Biochemist: The starting design is a nanobody against a RelE/StbE family addiction module toxin.

The target sequence is: MLNAEYTKAFQRDIKRLKRKHVDFTELKNVIRLVLEDTDEAKETLRRRHRAHRLQGGEWERVVECHVGNAGDWLAVWIREDGTAWFLRTGTHEEIFGN

The starting nanobody is: QLQLQESGPGLVKPSETLSLTCTVSGGSISSPFFLWGWIRQPPGKGLEWIGHIFARRFTGYEPSLENRVTISVDTSKNQFSLKLSSVTAADTAVYYCARYDLRSDTYHRGQGTLVTVSS

The predicted pose of the binder on its target:
């Protein structure tokens, strides 16, 4: 099990999503799988949530995945030193802009 | 100690492209915990967010500028840049580069550079 850390940006993203009354069940599942960090949990993230590393050398430690079936809700995290840092969550537009 | 230094032409003609570079020293542009961005302050107005870039590829731009703005990163020079095309007098402003820290929800900006759009 990894330790969990949530950036202040992630916490602000969560507050925004709460105001929209979204269902957090799948995000809670993603977080649980990330923290579990077993080979089976990683395969579930790849298969069910299309988890993949970002490209570009230094950023290959950053992972993004799709939270829900609609395909427009993302979660972004990094593993560092036994910790999972959850960086951002929301639509592509909300996190990255257009 | 982190320093952000804007550079580029202070005078740009209408319809041309404004091009600025931010040189980062005392820190690495490659860290996954930071977004790198540009803001500006037109004369007599408040600060306006222009856009940012994360991980060399994920950009977010102010919607009114989206079709004219590009932000990019050069990790070999520890620099990032702004290009704003088809400028008018309305683009005259002090331009600042900035680093946003995702963990602390804070940012650090440079001293700013005045860009005047004039014939």
């Amino acid at each position: 099990m990894l330790n969990a850390e949530y950036t202040k940006a992630f916490q602000r993203d969560i507050k925004r999503l709460k105001r929209k009354h979204v269902d957090f069940t799948e995000l809670k599942n993603v977080i649980r799988l990330v923290l579990e960090d077993t080979d089976e949990a990683k395969e579930t993230l790849r298969r069910r949530h299309r988890a993949h590393r970002l490209q570009g050398g230094e950023w290959e430690r950053v992972v993004e995945c799709h939270v829900g079936n609609a395909g427009d809700w993302l979660a972004v995290w990094i593993r560092e030193d036994g910790t999972a840092w959850f960086l951002r969550t929301g639509t592509h537009e909300e996190i990255f802009g257009n | 100690q982190l320093q952000l230094q804007e550079s580029g032409p202070g005078l740009v003609k209408p319809s041309e492209t404004l091009s600025l570079t931010c040189t980062v020293s005392g820190g690495s542009i490659s860290s996954p915990f930071f977004l790198w961005g540009w803001i500006r302050q037109p004369p007599g107005k408040g600060l306006e967010w222009i856009g940012h870039i994360f991980a060399r590829r994920f950009t977010g731009y102010e919607p009114s500028l989206e079709n004219r703005v590009t932000i990019s990163v050069d990790t070999s020079k520890n620099q990032f840049s702004l290009k704003l095309s088809s400028v008018t007098a309305a683009d005259t402003a002090v331009y600042y580069c900035a680093r946003y820290d995702l963990r602390s929800d804070t940012y650090h900006r440079g001293q700013g550079t005045l860009v005047t759009v004039s014939s």

With residues numbered sequentially along each chain, how does it sit?

Structural biologist: All three binding loops take part. CDR1 lies against the target's Trp59, Ile78, Trp85 and Leu87, while CDR2 covers its Leu54, Trp59 and Phe96. CDR3 runs along target residues Thr7, Lys8, Ala9 and Arg12. The structures and outcomes here are all computed predictions, not measurements.

Biochemist: What happens with F33L, in CDR1?

Structural biologist: Phe33 rests on the target's Ile78, Trp85 and Leu87. Leucine is predicted to be very harmful, leaving no reliable binding pose. This hydrophobic patch probably needs the breadth of an aromatic ring, which a smaller, branched side chain cannot supply.

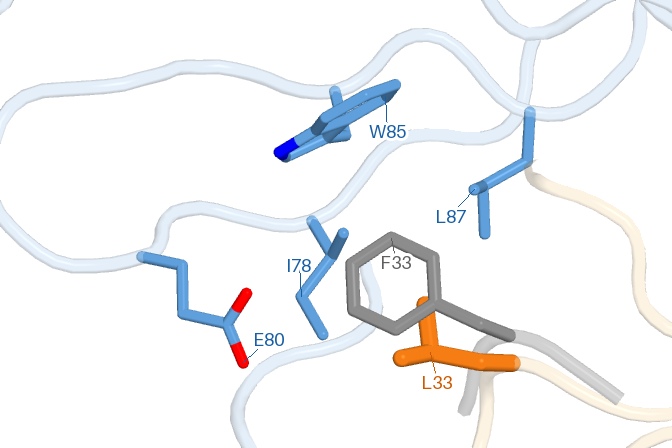
F33L is shown near target Ile78, Trp85 and Leu87, with the old side chain gray, the new one orange and target residues blue. In every panel, a dashed line is a polar contact in that particular model; a bond that most other predictions lack is treated as absent in the text.

Biochemist: How about L102N, in CDR3?

Structural biologist: Leu102 lies against target Thr7 and Ala9, and its backbone hydrogen-bonds to those of Lys8 and Ala9. This step is also predicted to be very harmful. The nanobody can no longer be placed with confidence, perhaps because a polar amide is costly to bury where leucine sits.

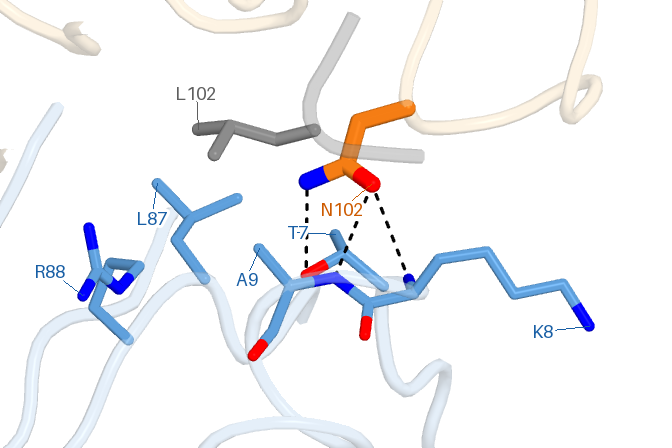
L102N is shown with target Thr7, Lys8, Ala9, Leu87 and Arg88.

Biochemist: And L102I, at the same position?

Structural biologist: The same packing and backbone bonds are at stake, and the prediction is again very harmful. No dependable pose emerges, so hydrophobicity alone seems insufficient. Isoleucine branches next to the backbone, which may disturb the close pairing of the main chains.

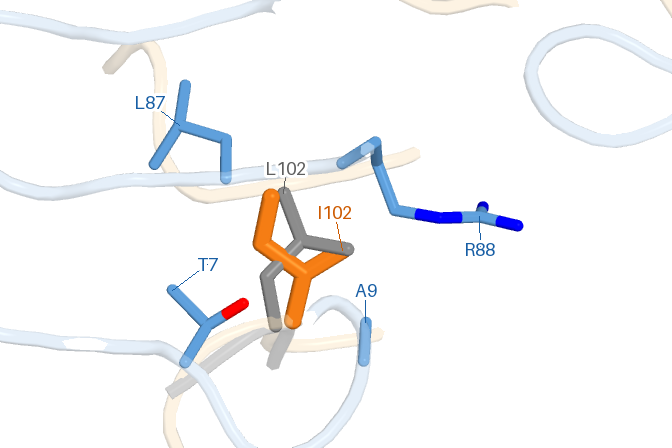
L102I appears beside target Thr7, Ala9, Leu87 and Arg88.

Biochemist: What does S31R do in CDR1?

Structural biologist: Ser31 only grazes target Trp59. Arginine is predicted to be harmless but no improvement, so it is not kept. It forms a salt bridge with target Glu58, while binder Ser30 loses its hydrogen bond to that residue, and the two changes may cancel. Binder Phe58 also picks up target Glu64.

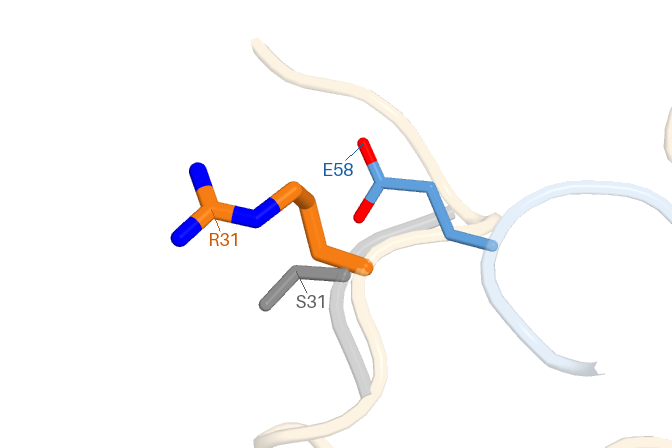
S31R is shown next to target Glu58.

Biochemist: What about D105Y, in CDR3?

Structural biologist: Asp105 leans on target Lys8 and makes a salt bridge with Arg12. Tyrosine is predicted to be harmful. The pose becomes uncertain, plausibly because a bulky neutral ring cannot replace a negative charge beside these basic residues.

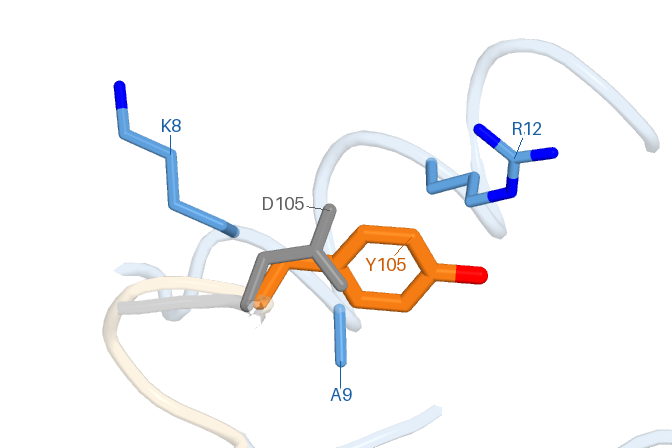
D105Y is drawn with target Lys8, Ala9 and Arg12.

Biochemist: How does R56G fare, in CDR2?

Structural biologist: Arg56 lies against target Trp59. Glycine is predicted to be helpful, and this variant becomes the parent sequence, on which further steps build. Gly56 hardly reaches that tryptophan, and binder Ser30 loses its hydrogen bond to target Glu58, so the contacts do not explain the gain. Glycine may let the loop turn more easily.

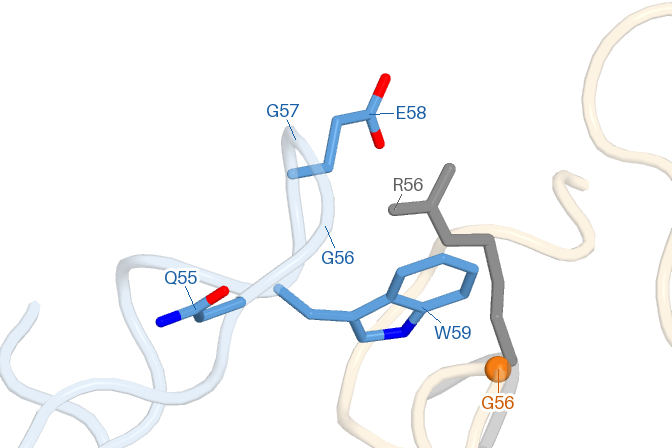
R56G is shown beside the target loop from Gln55 to Trp59.

Biochemist: What does F33L do in this new parent sequence?

Structural biologist: Phe33 still covers target Ile78, Trp85 and Leu87, and replacing it is again predicted to be very harmful. There is no trustworthy pose in either background, suggesting that the need for the ring is independent of the CDR2 change.

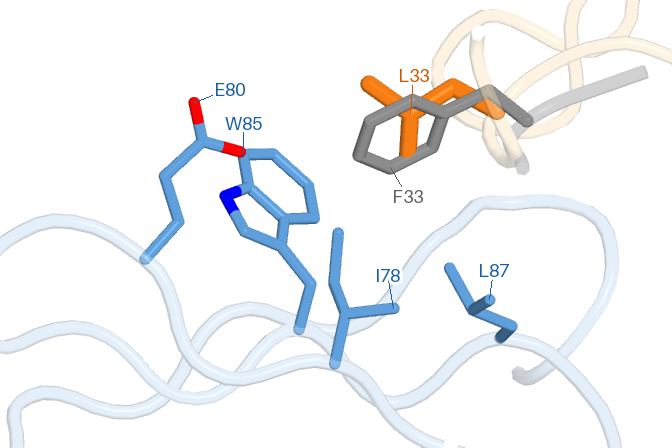
F33L is drawn with target Ile78, Glu80, Trp85 and Leu87.

Biochemist: And F58S, in CDR2?

Structural biologist: Phe58 contacts target Leu54, Glu64 and Phe96. The substitution is predicted to be harmful. Of those partners serine retains only Phe96, and binder Gly60 loses its backbone hydrogen bond to that residue. The ring probably both covers nonpolar surface and steadies the neighboring backbone.

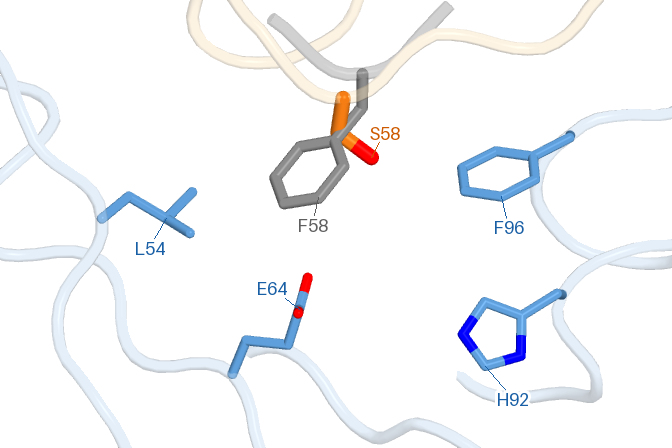
F58S appears with target Leu54, Glu64, His92 and Phe96.

Biochemist: What comes of Y100V, in CDR3?

Structural biologist: Tyr100 hydrogen-bonds to target Arg12. Valine comes out as harmful in the prediction. It makes no consistent contact with the target, presumably because it lacks both the reach and the hydroxyl of tyrosine.

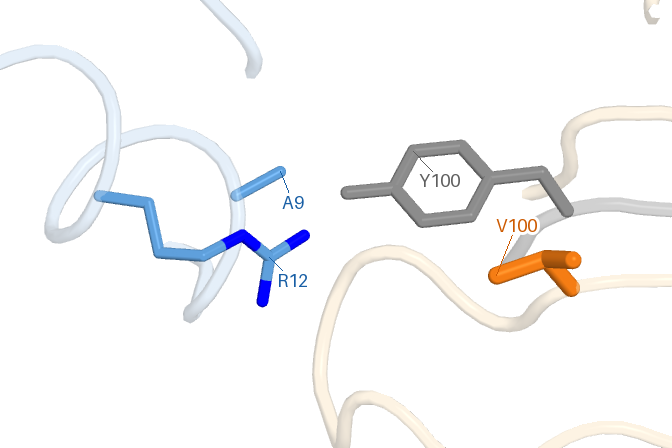
Y100V is shown near target Ala9 and Arg12.

Biochemist: What about A55L, in CDR2?

Structural biologist: Ala55 sits against target Trp59. Leucine is predicted to be very helpful and joins R56G in the parent sequence. It contacts both Trp59 and Val62 of the target, and its backbone hydrogen-bonds to Trp59. The larger side chain probably fills hydrophobic space that alanine leaves empty.

The surroundings adjust too. Binder Phe54 reaches target Ile95, binder Arg57 bonds to the backbone of target Gln55, and binder Ser30 trades packing against target Glu58 for a hydrogen bond. Binder Phe58 loses target Leu54, and binder Gly60 loses its backbone bond to target Phe96.

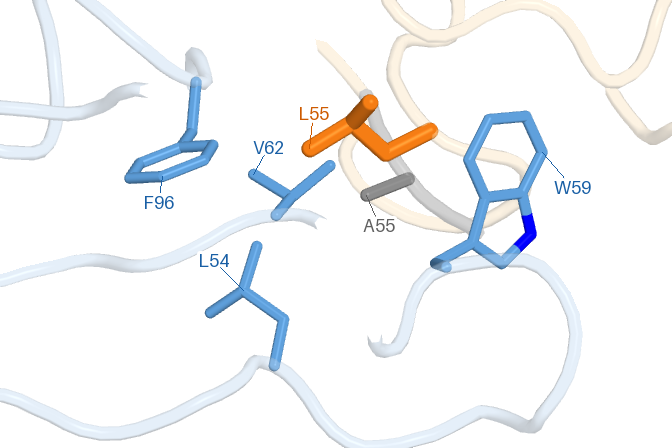
A55L is drawn among target Leu54, Trp59, Val62 and Phe96.

Biochemist: How does F34Y turn out, in CDR1?

Structural biologist: Phe34 has no regular partner on the target. The change is predicted to be neutral and is not carried forward. Tyrosine finds no partner either, so its hydroxyl apparently adds little, although binder Phe58 regains target Leu54.

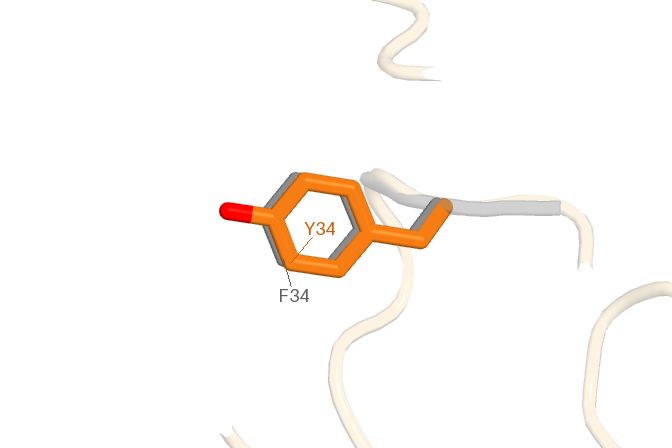
F34Y is shown with no target residue close enough to draw.

Biochemist: And G60Y, in CDR2?

Structural biologist: Gly60 brushes the target's C-terminal Phe96, Gly97 and Asn98. Tyrosine here is predicted to be very harmful. It rests on target Gly97 and hydrogen-bonds to the backbone of Ile95, but binder His52 and Thr59 lose their bonds to the target backbone at Phe96 and Asn98, respectively. Binder Phe54 also leaves target Ile95. The added bulk likely displaces the target's tail, costing more than the new contacts return.

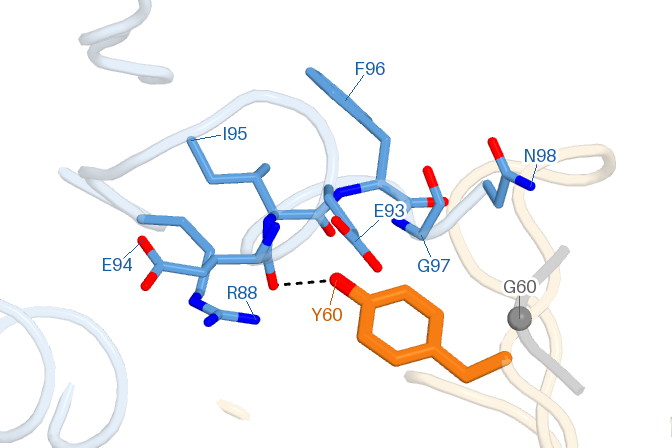
G60Y appears with target Arg88 and the stretch from Glu93 to Asn98.

Biochemist: What happens with F58A?

Structural biologist: In the current parent sequence, Phe58 rests on target Phe96. Alanine, like serine, is predicted to be harmful. It still touches Phe96, but the hydrogen bonds from binder His52 to target Phe96 and from binder Leu55 to target Trp59 disappear. New contacts elsewhere, including binder Thr75 with target Glu58, do not compensate. Both small replacements suggest that the ring helps seat the whole loop.

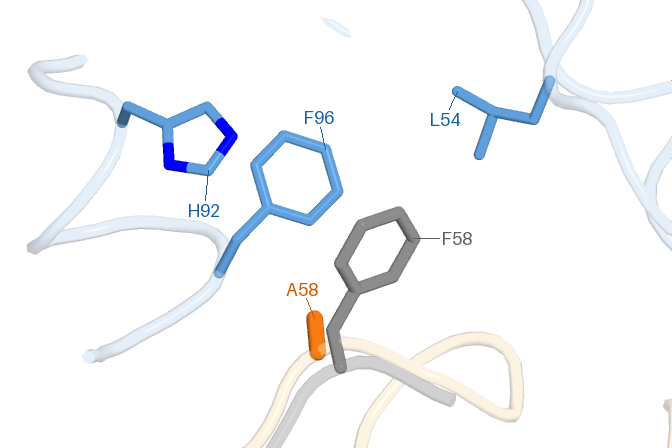
F58A is shown beside target Leu54, His92 and Phe96.

Biochemist: How about S104T, in CDR3?

Structural biologist: Ser104 makes only glancing contact with target Lys8. Threonine is predicted to be harmless, with no gain, so serine stays. The contact remains marginal, and the extra methyl probably has little to meet. Binder Thr59 loses its backbone bond to target Asn98 at no evident cost.

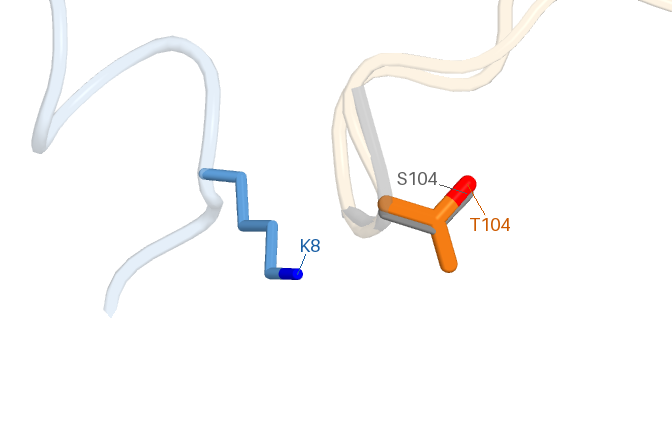
S104T is drawn next to target Lys8.

Biochemist: What does L35Y do, in CDR1?

Structural biologist: Leu35 makes no lasting contact with the target. This substitution is predicted to be helpful and enters the parent sequence. Tyr35 hydrogen-bonds to target Arg88 and the backbone of Ile95, and takes over packing against Ile95 from binder Phe54. Binder Tyr100 also gains target Ala9. Tyrosine seems long enough to span a gap and bring its hydroxyl to polar partners.

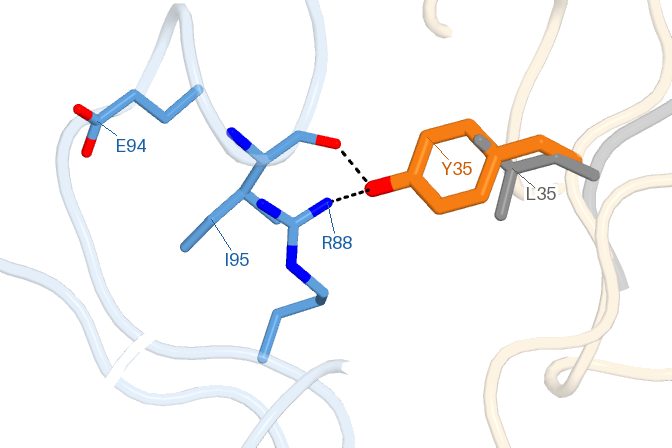
L35Y appears with target Arg88, Glu94 and Ile95.

Biochemist: And T59S, in CDR2?

Structural biologist: Thr59 pairs its backbone with that of target Asn98. The predicted effect is neutral, and the parent sequence keeps threonine. Serine makes the same hydrogen bond, as one might expect for a contact that uses only the main chain.

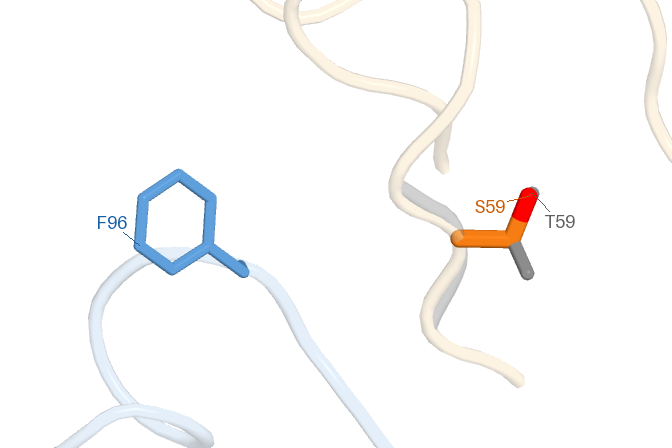
T59S is shown near target Phe96.

Biochemist: What about R103F, in CDR3?

Structural biologist: Arg103 lies against target Trp85 and shares a backbone hydrogen bond with target Lys8. Phenylalanine is predicted to be very harmful. Without a credible pose the reason is uncertain, but a rigid ring may not fit where flexible arginine can follow the tryptophan while keeping its backbone paired.

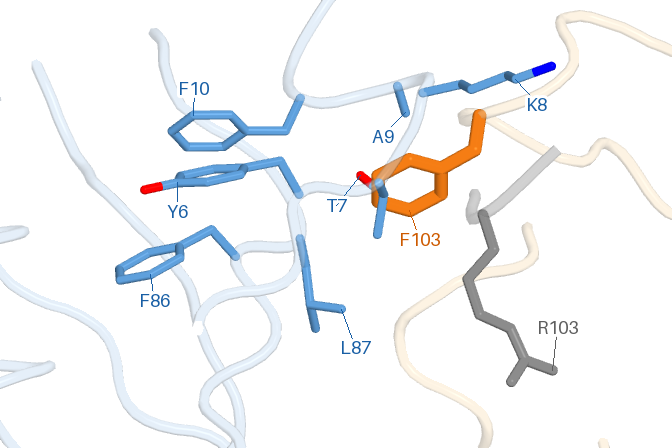
R103F is laid onto the earlier design's pose, beside target Tyr6 to Phe10, Phe86 and Leu87.

Biochemist: Which design is best overall?

Structural biologist: It is L35Y+A55L+R56G, which is predicted to bind far better than the starting design and has a confidently modelled interface.

Its sequence is: QLQLQESGPGLVKPSETLSLTCTVSGGSISSPFFYWGWIRQPPGKGLEWIGHIFLGRFTGYEPSLENRVTISVDTSKNQFSLKLSSVTAADTAVYYCARYDLRSDTYHRGQGTLVTVSS

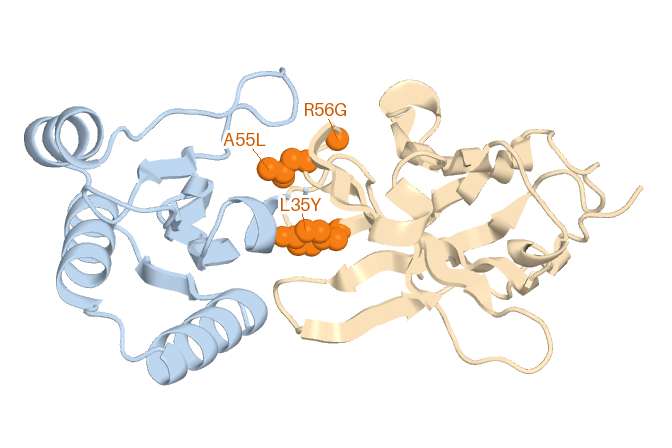
The whole final complex is shown with the target pale blue, the binder pale orange and side chains that differ from the start as orange spheres.

Biochemist: So what does this target want from a binder?

Structural biologist: The predictions favor well-fitted hydrophobic side chains: binder Phe33 on the target's Trp85 and Leu87, binder Leu55 on its Trp59 and Val62, and binder Phe58 on its Phe96. In CDR3 they favor leucine at 102 and arginine at 103, whose backbones pair with the target around Lys8 and Ala9. The target's arginines suit polar partners, with binder Tyr100 and Asp105 meeting Arg12 and binder Tyr35 reaching Arg88. Glycine is preferred to arginine at binder position 56, and to tyrosine at 60, beside the target's tail.

On the binder, the predictions argue against shrinking the aromatics at 33, 58 or 100, putting asparagine or even isoleucine at 102, and placing rings at 60, 103 or 105. The substitutions at 31, 34, 59 and 104 make little difference. Extra bulk is favored where it appears to fill a gap, as at 35 and 55, and disfavored where it seems to crowd the target's backbone.